# Side-chain changes in a minibinder against barstar

The target was barstar from Cyanophyceae, an inhibitor of the ribonuclease barnase, with the sequence: MDKLLAIFKGELSPGLYKVTTEVNIDELSSLCKEYGFQFFYINGNDVATKAEFFQASAQTMNFPDYFGNNWDAFSDCIDDLSWLSADGYILLYTQPDNFANNDPSEWSIALDIFQEVLESWRETDTPMYVLLRTDSLALDTLEVL

The starting design was a 66-residue minibinder: FLERVEEAIASGRASKDLKRKYRLLRRSLRRLENMGDDPENRENRENLRRFIERIRRTIREMMEEL

The two are predicted to dock like this:
């Protein structure tokens, strides 16, 4: 949790991170509310397939009812988020191992999209963070918090 | 409409957010143009049209603030 506080101090660059320590979800949610961030949470225990990933994403990020349940539509929606204006966005995705192990090829697409979308958000004045909480998924190219 | 947005971008009057929404709009329009008329794509085309309309509305609102 102490490393995550850097987000709210403006001391951590927006982007995609691997988190290997326990995250207090209620505390993170409260901090987001305090600092004007939108907080999104995906519990990966419920997500093993692409369809389940789209359902969880649409639910937590409140995707519009025209979300088409495909990767292009997912990319468009997470690039947009205009229905949820905020001073910043944090997506916490715990246990992504479940999706990554069950369907590695679709997980690879999800990961590529996260990286592309976060680069797009980095060009704005609104920071976005995607935090992948995992002990065992390698993700060697990601900075660890 | 698009010409006015492009002029705002070229003149340096557009915010980073407006430029980003414009890029998103252009990408979506190209995707719509490239979709076929196949019945299997009908729902996806309609969903994409609705997304495009929302982005157009957002850009219009941003342009009104200039």

The site on the target was strongly acidic. Its helices contributed D72, S75, D76, D79, D80, S120, W121 and E123, and its loops D65, Y66, G68, N70, S82, W83, T124, D125 and T126. All structures and outcomes described here were computed from models of the interface, not measured.

Each variant carried one mutation in the binder and was compared with the template, the best design up to that point. The first template was the starting design, which could not be placed reliably on the target.

## The binder's second and third helices

R50->Y, in helix 3, ranked lower than the template. It traded a positive charge for an aromatic ring, perhaps a poor exchange against an acidic surface, but neither design had a dependable pose in which to check this.

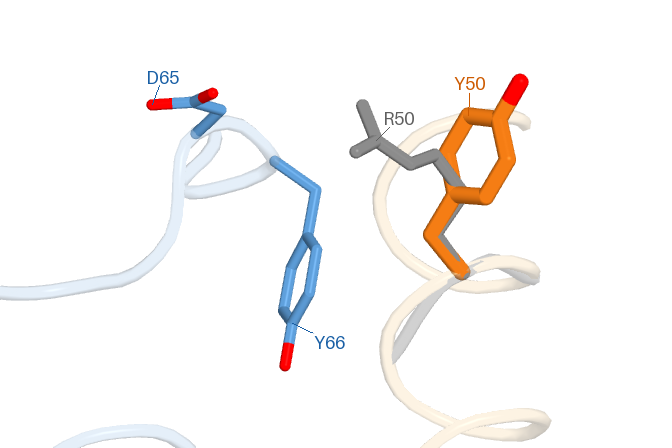
R50->Y near target D65 and Y66, with the old side chain in gray, the new one in orange and target residues in blue. Each close-up shows one of several predicted models, with close polar atoms joined by dashes; the text goes by what most predictions agree on, which may be fewer bonds.

N44->L, earlier in the same helix, lowered predicted affinity. A polar amide became a hydrocarbon, and the binder's position remained too uncertain for contacts to explain the loss.

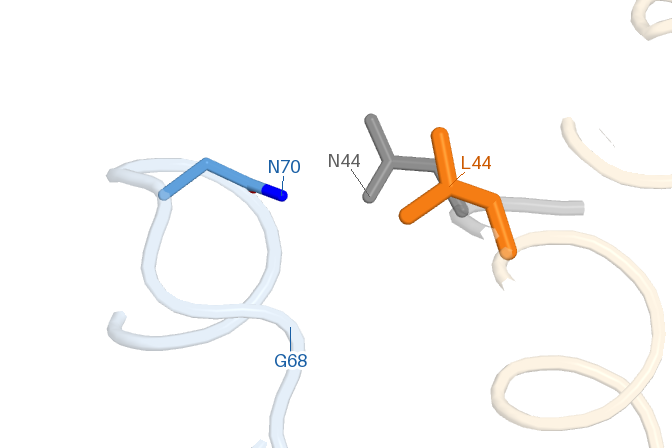
N44->L with target G68 and N70.

In helix 2, K16->R also ranked lower. The charge was preserved in a bulkier group, and again no reliable binding mode emerged.

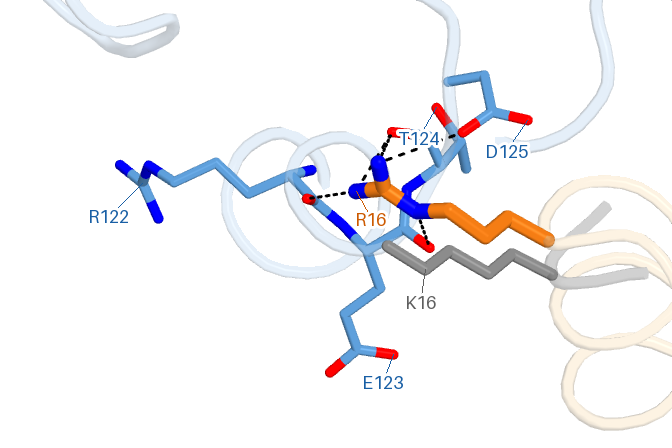
K16->R with target R122, E123, T124 and D125.

The opposite exchange further along helix 2, R23->K, left the ranking about the same. The pose was still unresolved, and the starting design remained the template.

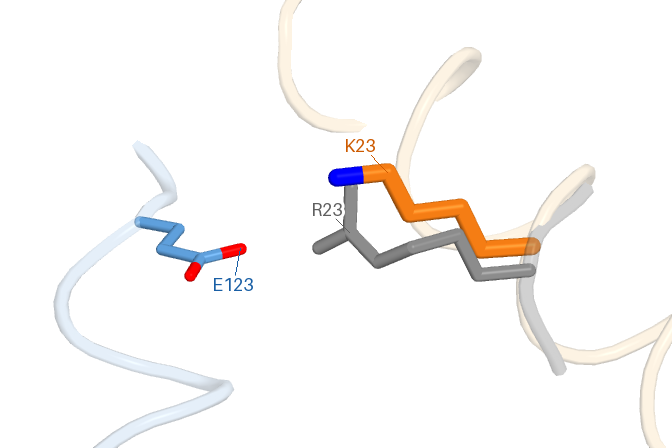
R23->K with target E123.

## Helix 3 beside the target's Y66 and D80

R54->H raised predicted affinity and became the template. The binder now had a well-defined pose, in which H54 lay against the target's Y66 and hydrogen-bonded to its D80 and S82. Histidine's compact ring can both donate and accept hydrogen bonds, and may have fitted this spot better than the long arginine, despite giving up a dependable positive charge.

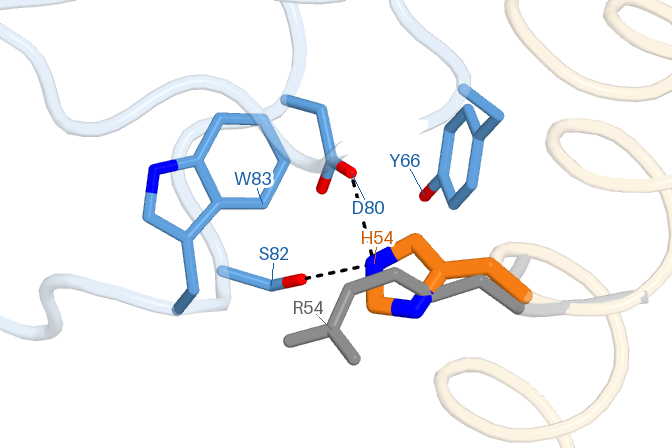
R54->H with target Y66, D80, S82 and W83.

With F51->L, the design ranked far lower. F51 had rested against the target's Y66, D76 and D80, whereas the leucine variant could no longer be placed with confidence. Since leucine is also hydrophobic, the size and flat face of the phenyl ring were probably what mattered.

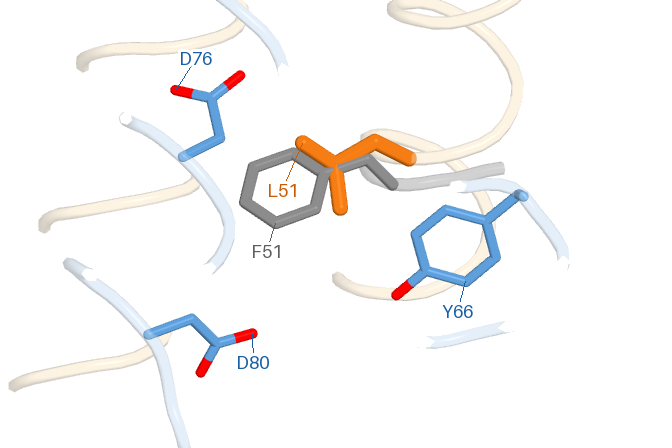
F51->L with target Y66, D76 and D80.

Predicted affinity was lower for N47->W, one turn away. The asparagine had touched the target's Y66, and with tryptophan the pose became uncertain. The large indole may have been too bulky for this part of the interface.

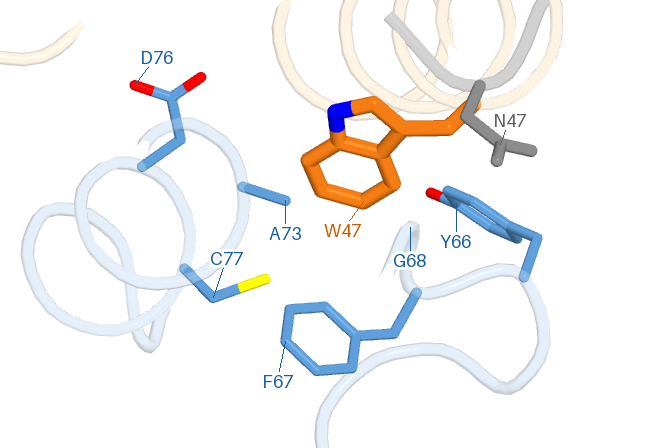
N47->W with target Y66, F67, G68, A73, D76 and C77.

## Helix 2 along the target's acidic face

R20->K ranked far higher and joined H54 in the template. The arginine had formed a salt bridge with the target's D79, hydrogen-bonded to the D79 backbone and to S120, and packed against S120, W121 and T124. Lysine kept the polar interactions and the contact with W121 and T124, but leaned on D79 instead of S120. Elsewhere, the binder's L24 lost contact with the target's D76. These small shifts hardly accounted for so large a gain, although lysine's smaller charged tip may have sat more comfortably among the same partners.

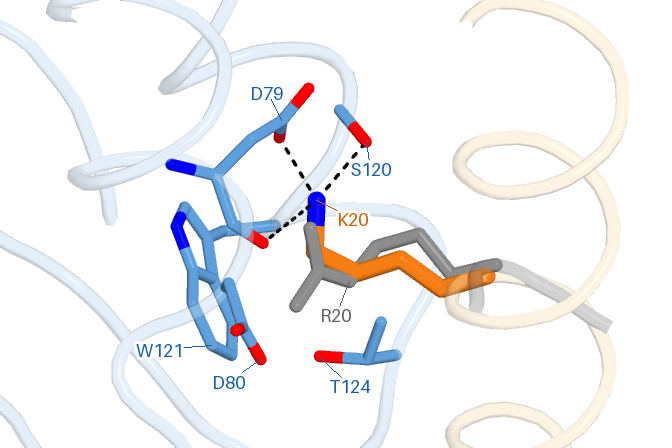
R20->K with target D79, D80, S120, W121 and T124.

R31->L sharply lowered predicted affinity. R31 had lain against the target's D72 and formed salt bridges with D72 and D76, and leucine kept only the packing. The binder's L24 regained its contact with D76, but this apparently could not offset leaving the carboxylates without their partner at position 31.

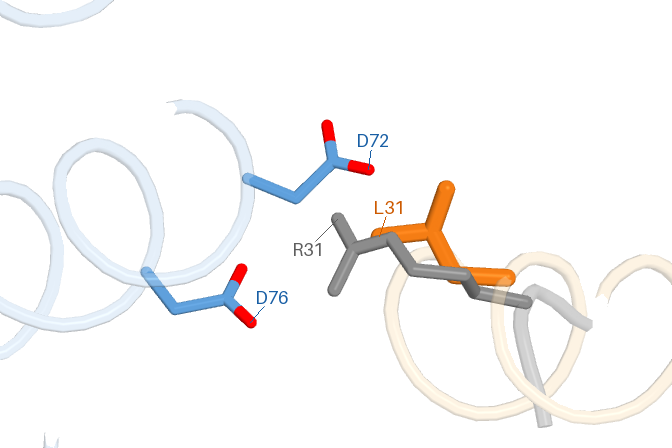
R31->L with target D72 and D76.

One turn back, R27->H ranked lower. The arginine had bridged the target's D76 and D79, while histidine made no consistent contact with the target. Being shorter and mostly neutral, it probably lacked the reach and charge that this position called for.

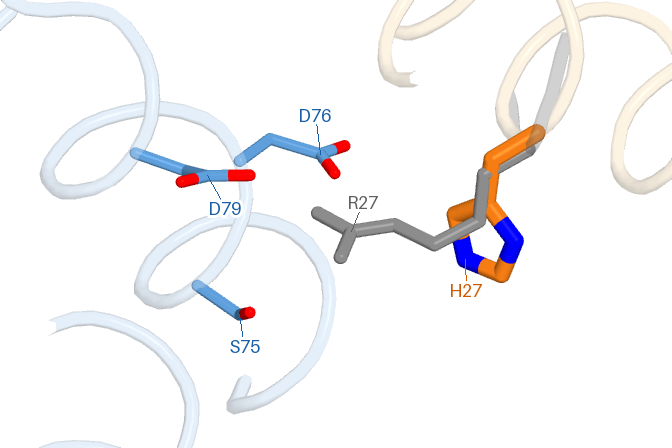
R27->H with target S75, D76 and D79.

R31->Y ranked far below the template. Like leucine, tyrosine still touched the target's D72, and the binder's L24 again reached D76, but the salt bridges from position 31 were gone. An aromatic ring and a hydroxyl seemed to be no substitute for a positive charge.

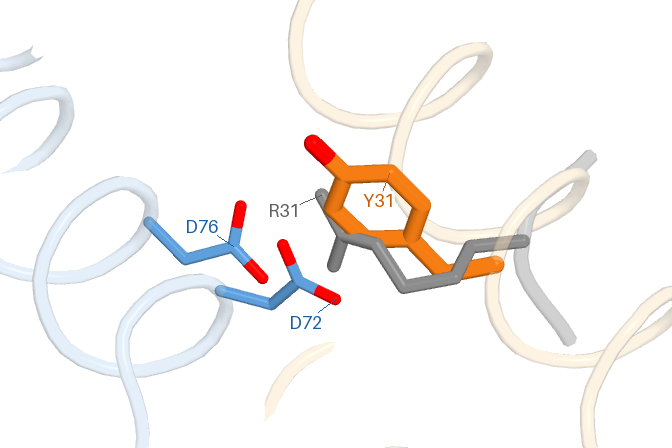
R31->Y with target D72 and D76.

R23->K, now made in a template with a defined pose, again left predicted affinity essentially unchanged. Either side chain formed a salt bridge with the target's E123, suggesting that the two were interchangeable here. The template kept R23.

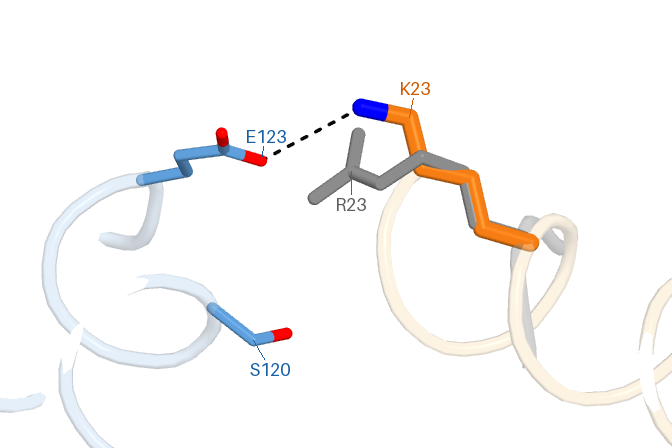
R23->K with target S120 and E123.

For R27->L, predicted affinity fell. Leucine lost the salt bridges to the target's D76 and D79 and found no lasting contact in their place. Together with the histidine variant, this pointed to a need for a long, positively charged side chain.

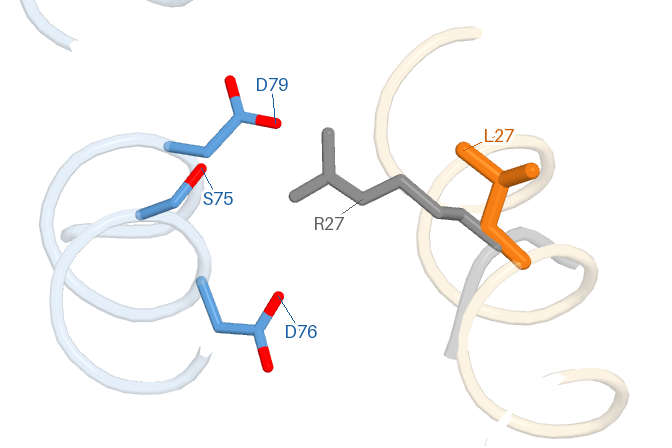
R27->L with target S75, D76 and D79.

K20->I ranked much lower. Isoleucine touched only the target's T124, giving up the salt bridge to D79, the hydrogen bonds to the D79 backbone and S120, and the packing against D79 and W121. The binder's K16 also stopped packing against the target's E123. A short, branched hydrocarbon presumably could not replace either lysine's reach or its ammonium group.

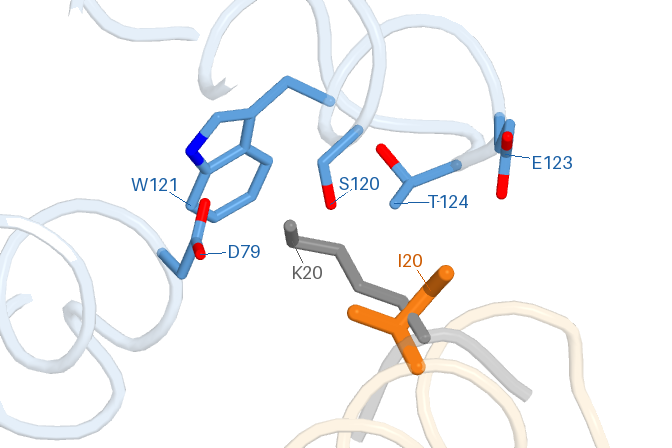
K20->I with target D79, S120, W121, E123 and T124.

The conservative R31->K lowered predicted affinity, though less than leucine or tyrosine had. Lysine retained the packing against the target's D72 and the salt bridges to D72 and D76. Further away, the binder's D17 gained a hydrogen bond to the backbone of the target's D125, while the binder's H54 lost its bond to D80. The local contacts did not explain the drop, but arginine's longer reach and broader charged group may have held the binder in a better position.

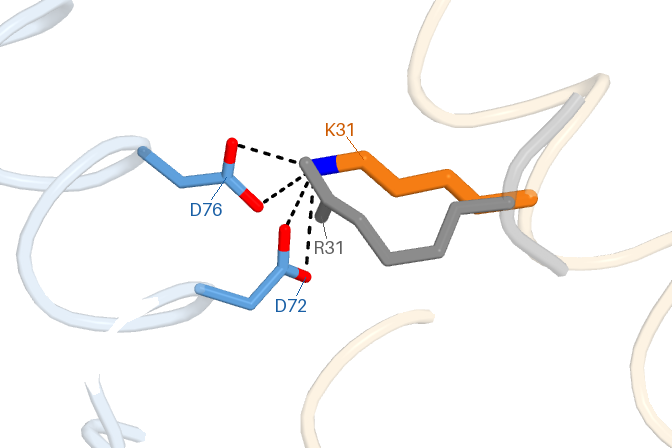
R31->K with target D72 and D76.

L24->F brought a large fall in rank. Leucine had fitted against the target's D79 and D80, and with phenylalanine the model no longer gave a trustworthy pose. The rigid ring probably needed more room than was available.

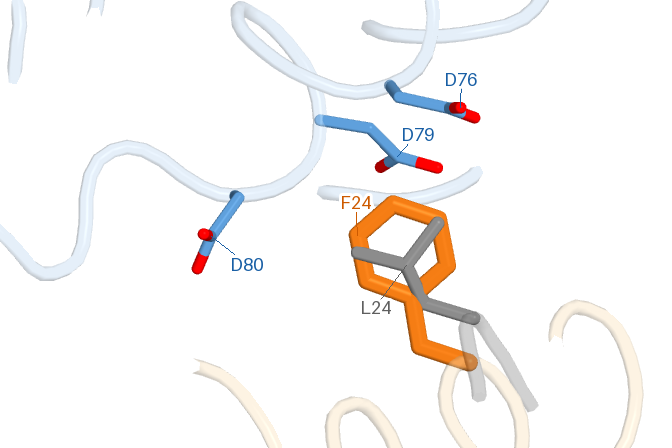
L24->F with target D76, D79 and D80.

## Helix 3 beside the target's S82

T58->V ranked higher and was carried into the template. Threonine had only grazed the target's S82, whereas valine packed against it, and the binder's L24 recovered its contact with D76. The two side chains have nearly the same shape, so replacing a hydroxyl with a methyl probably allowed closer packing without burying an unpaired polar group.

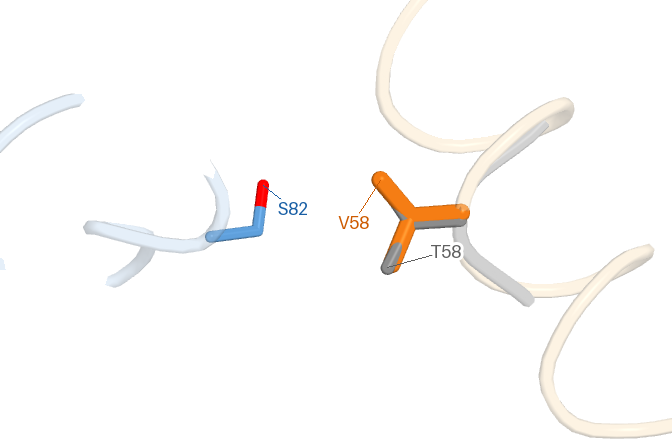
T58->V with target S82.

Predicted affinity dropped with H54->V. Valine touched the target's Y66 but could not make the hydrogen bonds that histidine had formed with D80 and S82. Since arginine had also done worse here, the position appeared to favor a side chain that was both compact and polar.

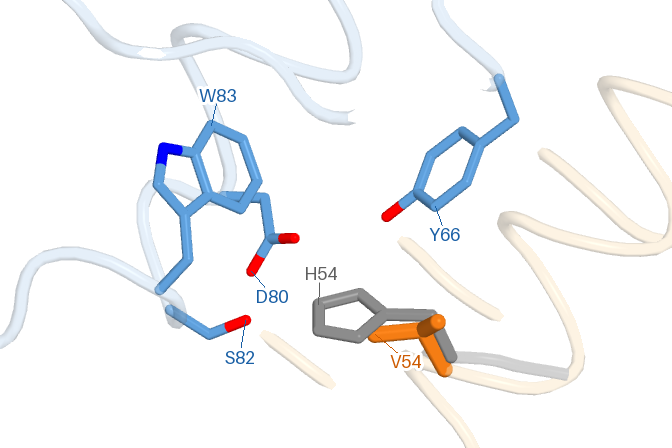
H54->V with target Y66, D80, S82 and W83.

## The interface as a whole

The best design combined R20->K + R54->H + T58->V, ranked far above the starting design, and had a confidently modelled interface. Its sequence was: FLERVEEAIASGRASKDLKKKYRLLRRSLRRLENMGDDPENRENRENLRRFIEHIRRVIREMMEEL

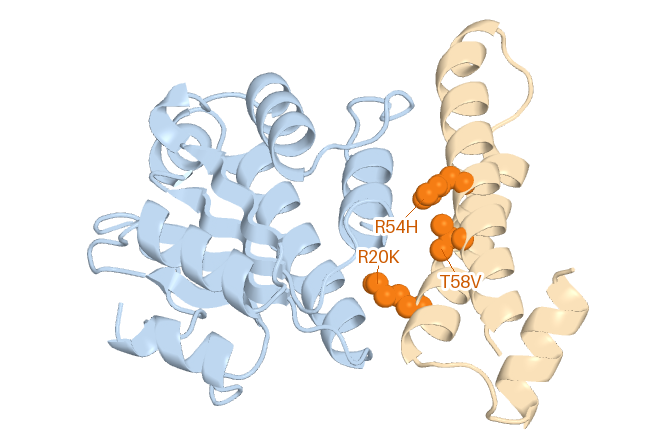
The final complex, with the target in pale blue, the binder in pale orange and the side chains that differ from the start as orange spheres.

The predictions favored a row of positive charges on helix 2, each matched to its surroundings. Lysine was clearly preferred at binder position 20, where it engaged the target's D79, S120, W121 and T124. Arginine did best at 27, between the target's D76 and D79, and at 31, where in the final model it packed against D72 and kept a salt bridge to D76. Either residue served at 23, opposite the target's E123. The binder's K16 and K21 added salt bridges to the target's D125 and D80 respectively, although K21 was never varied.

Beside these charges, the predictions favored closely fitting side chains: leucine at binder position 24 against the target's D76, D79 and D80, phenylalanine at 51 against Y66, D76 and D80, histidine at 54 bonding to D80 and S82, and valine at 58 against S82. The binder's N47 and R50 flanked the target's Y66, with R50 also pairing with D65, and its I55, never varied, rested on the target's D80.

The changes to avoid, as modelled, were removing the charge at binder positions 20, 27 or 31, placing large rings at 24 or 47, shrinking F51, and giving up the hydrogen bonds at 54. Even exchanges between lysine and arginine needed to be judged position by position.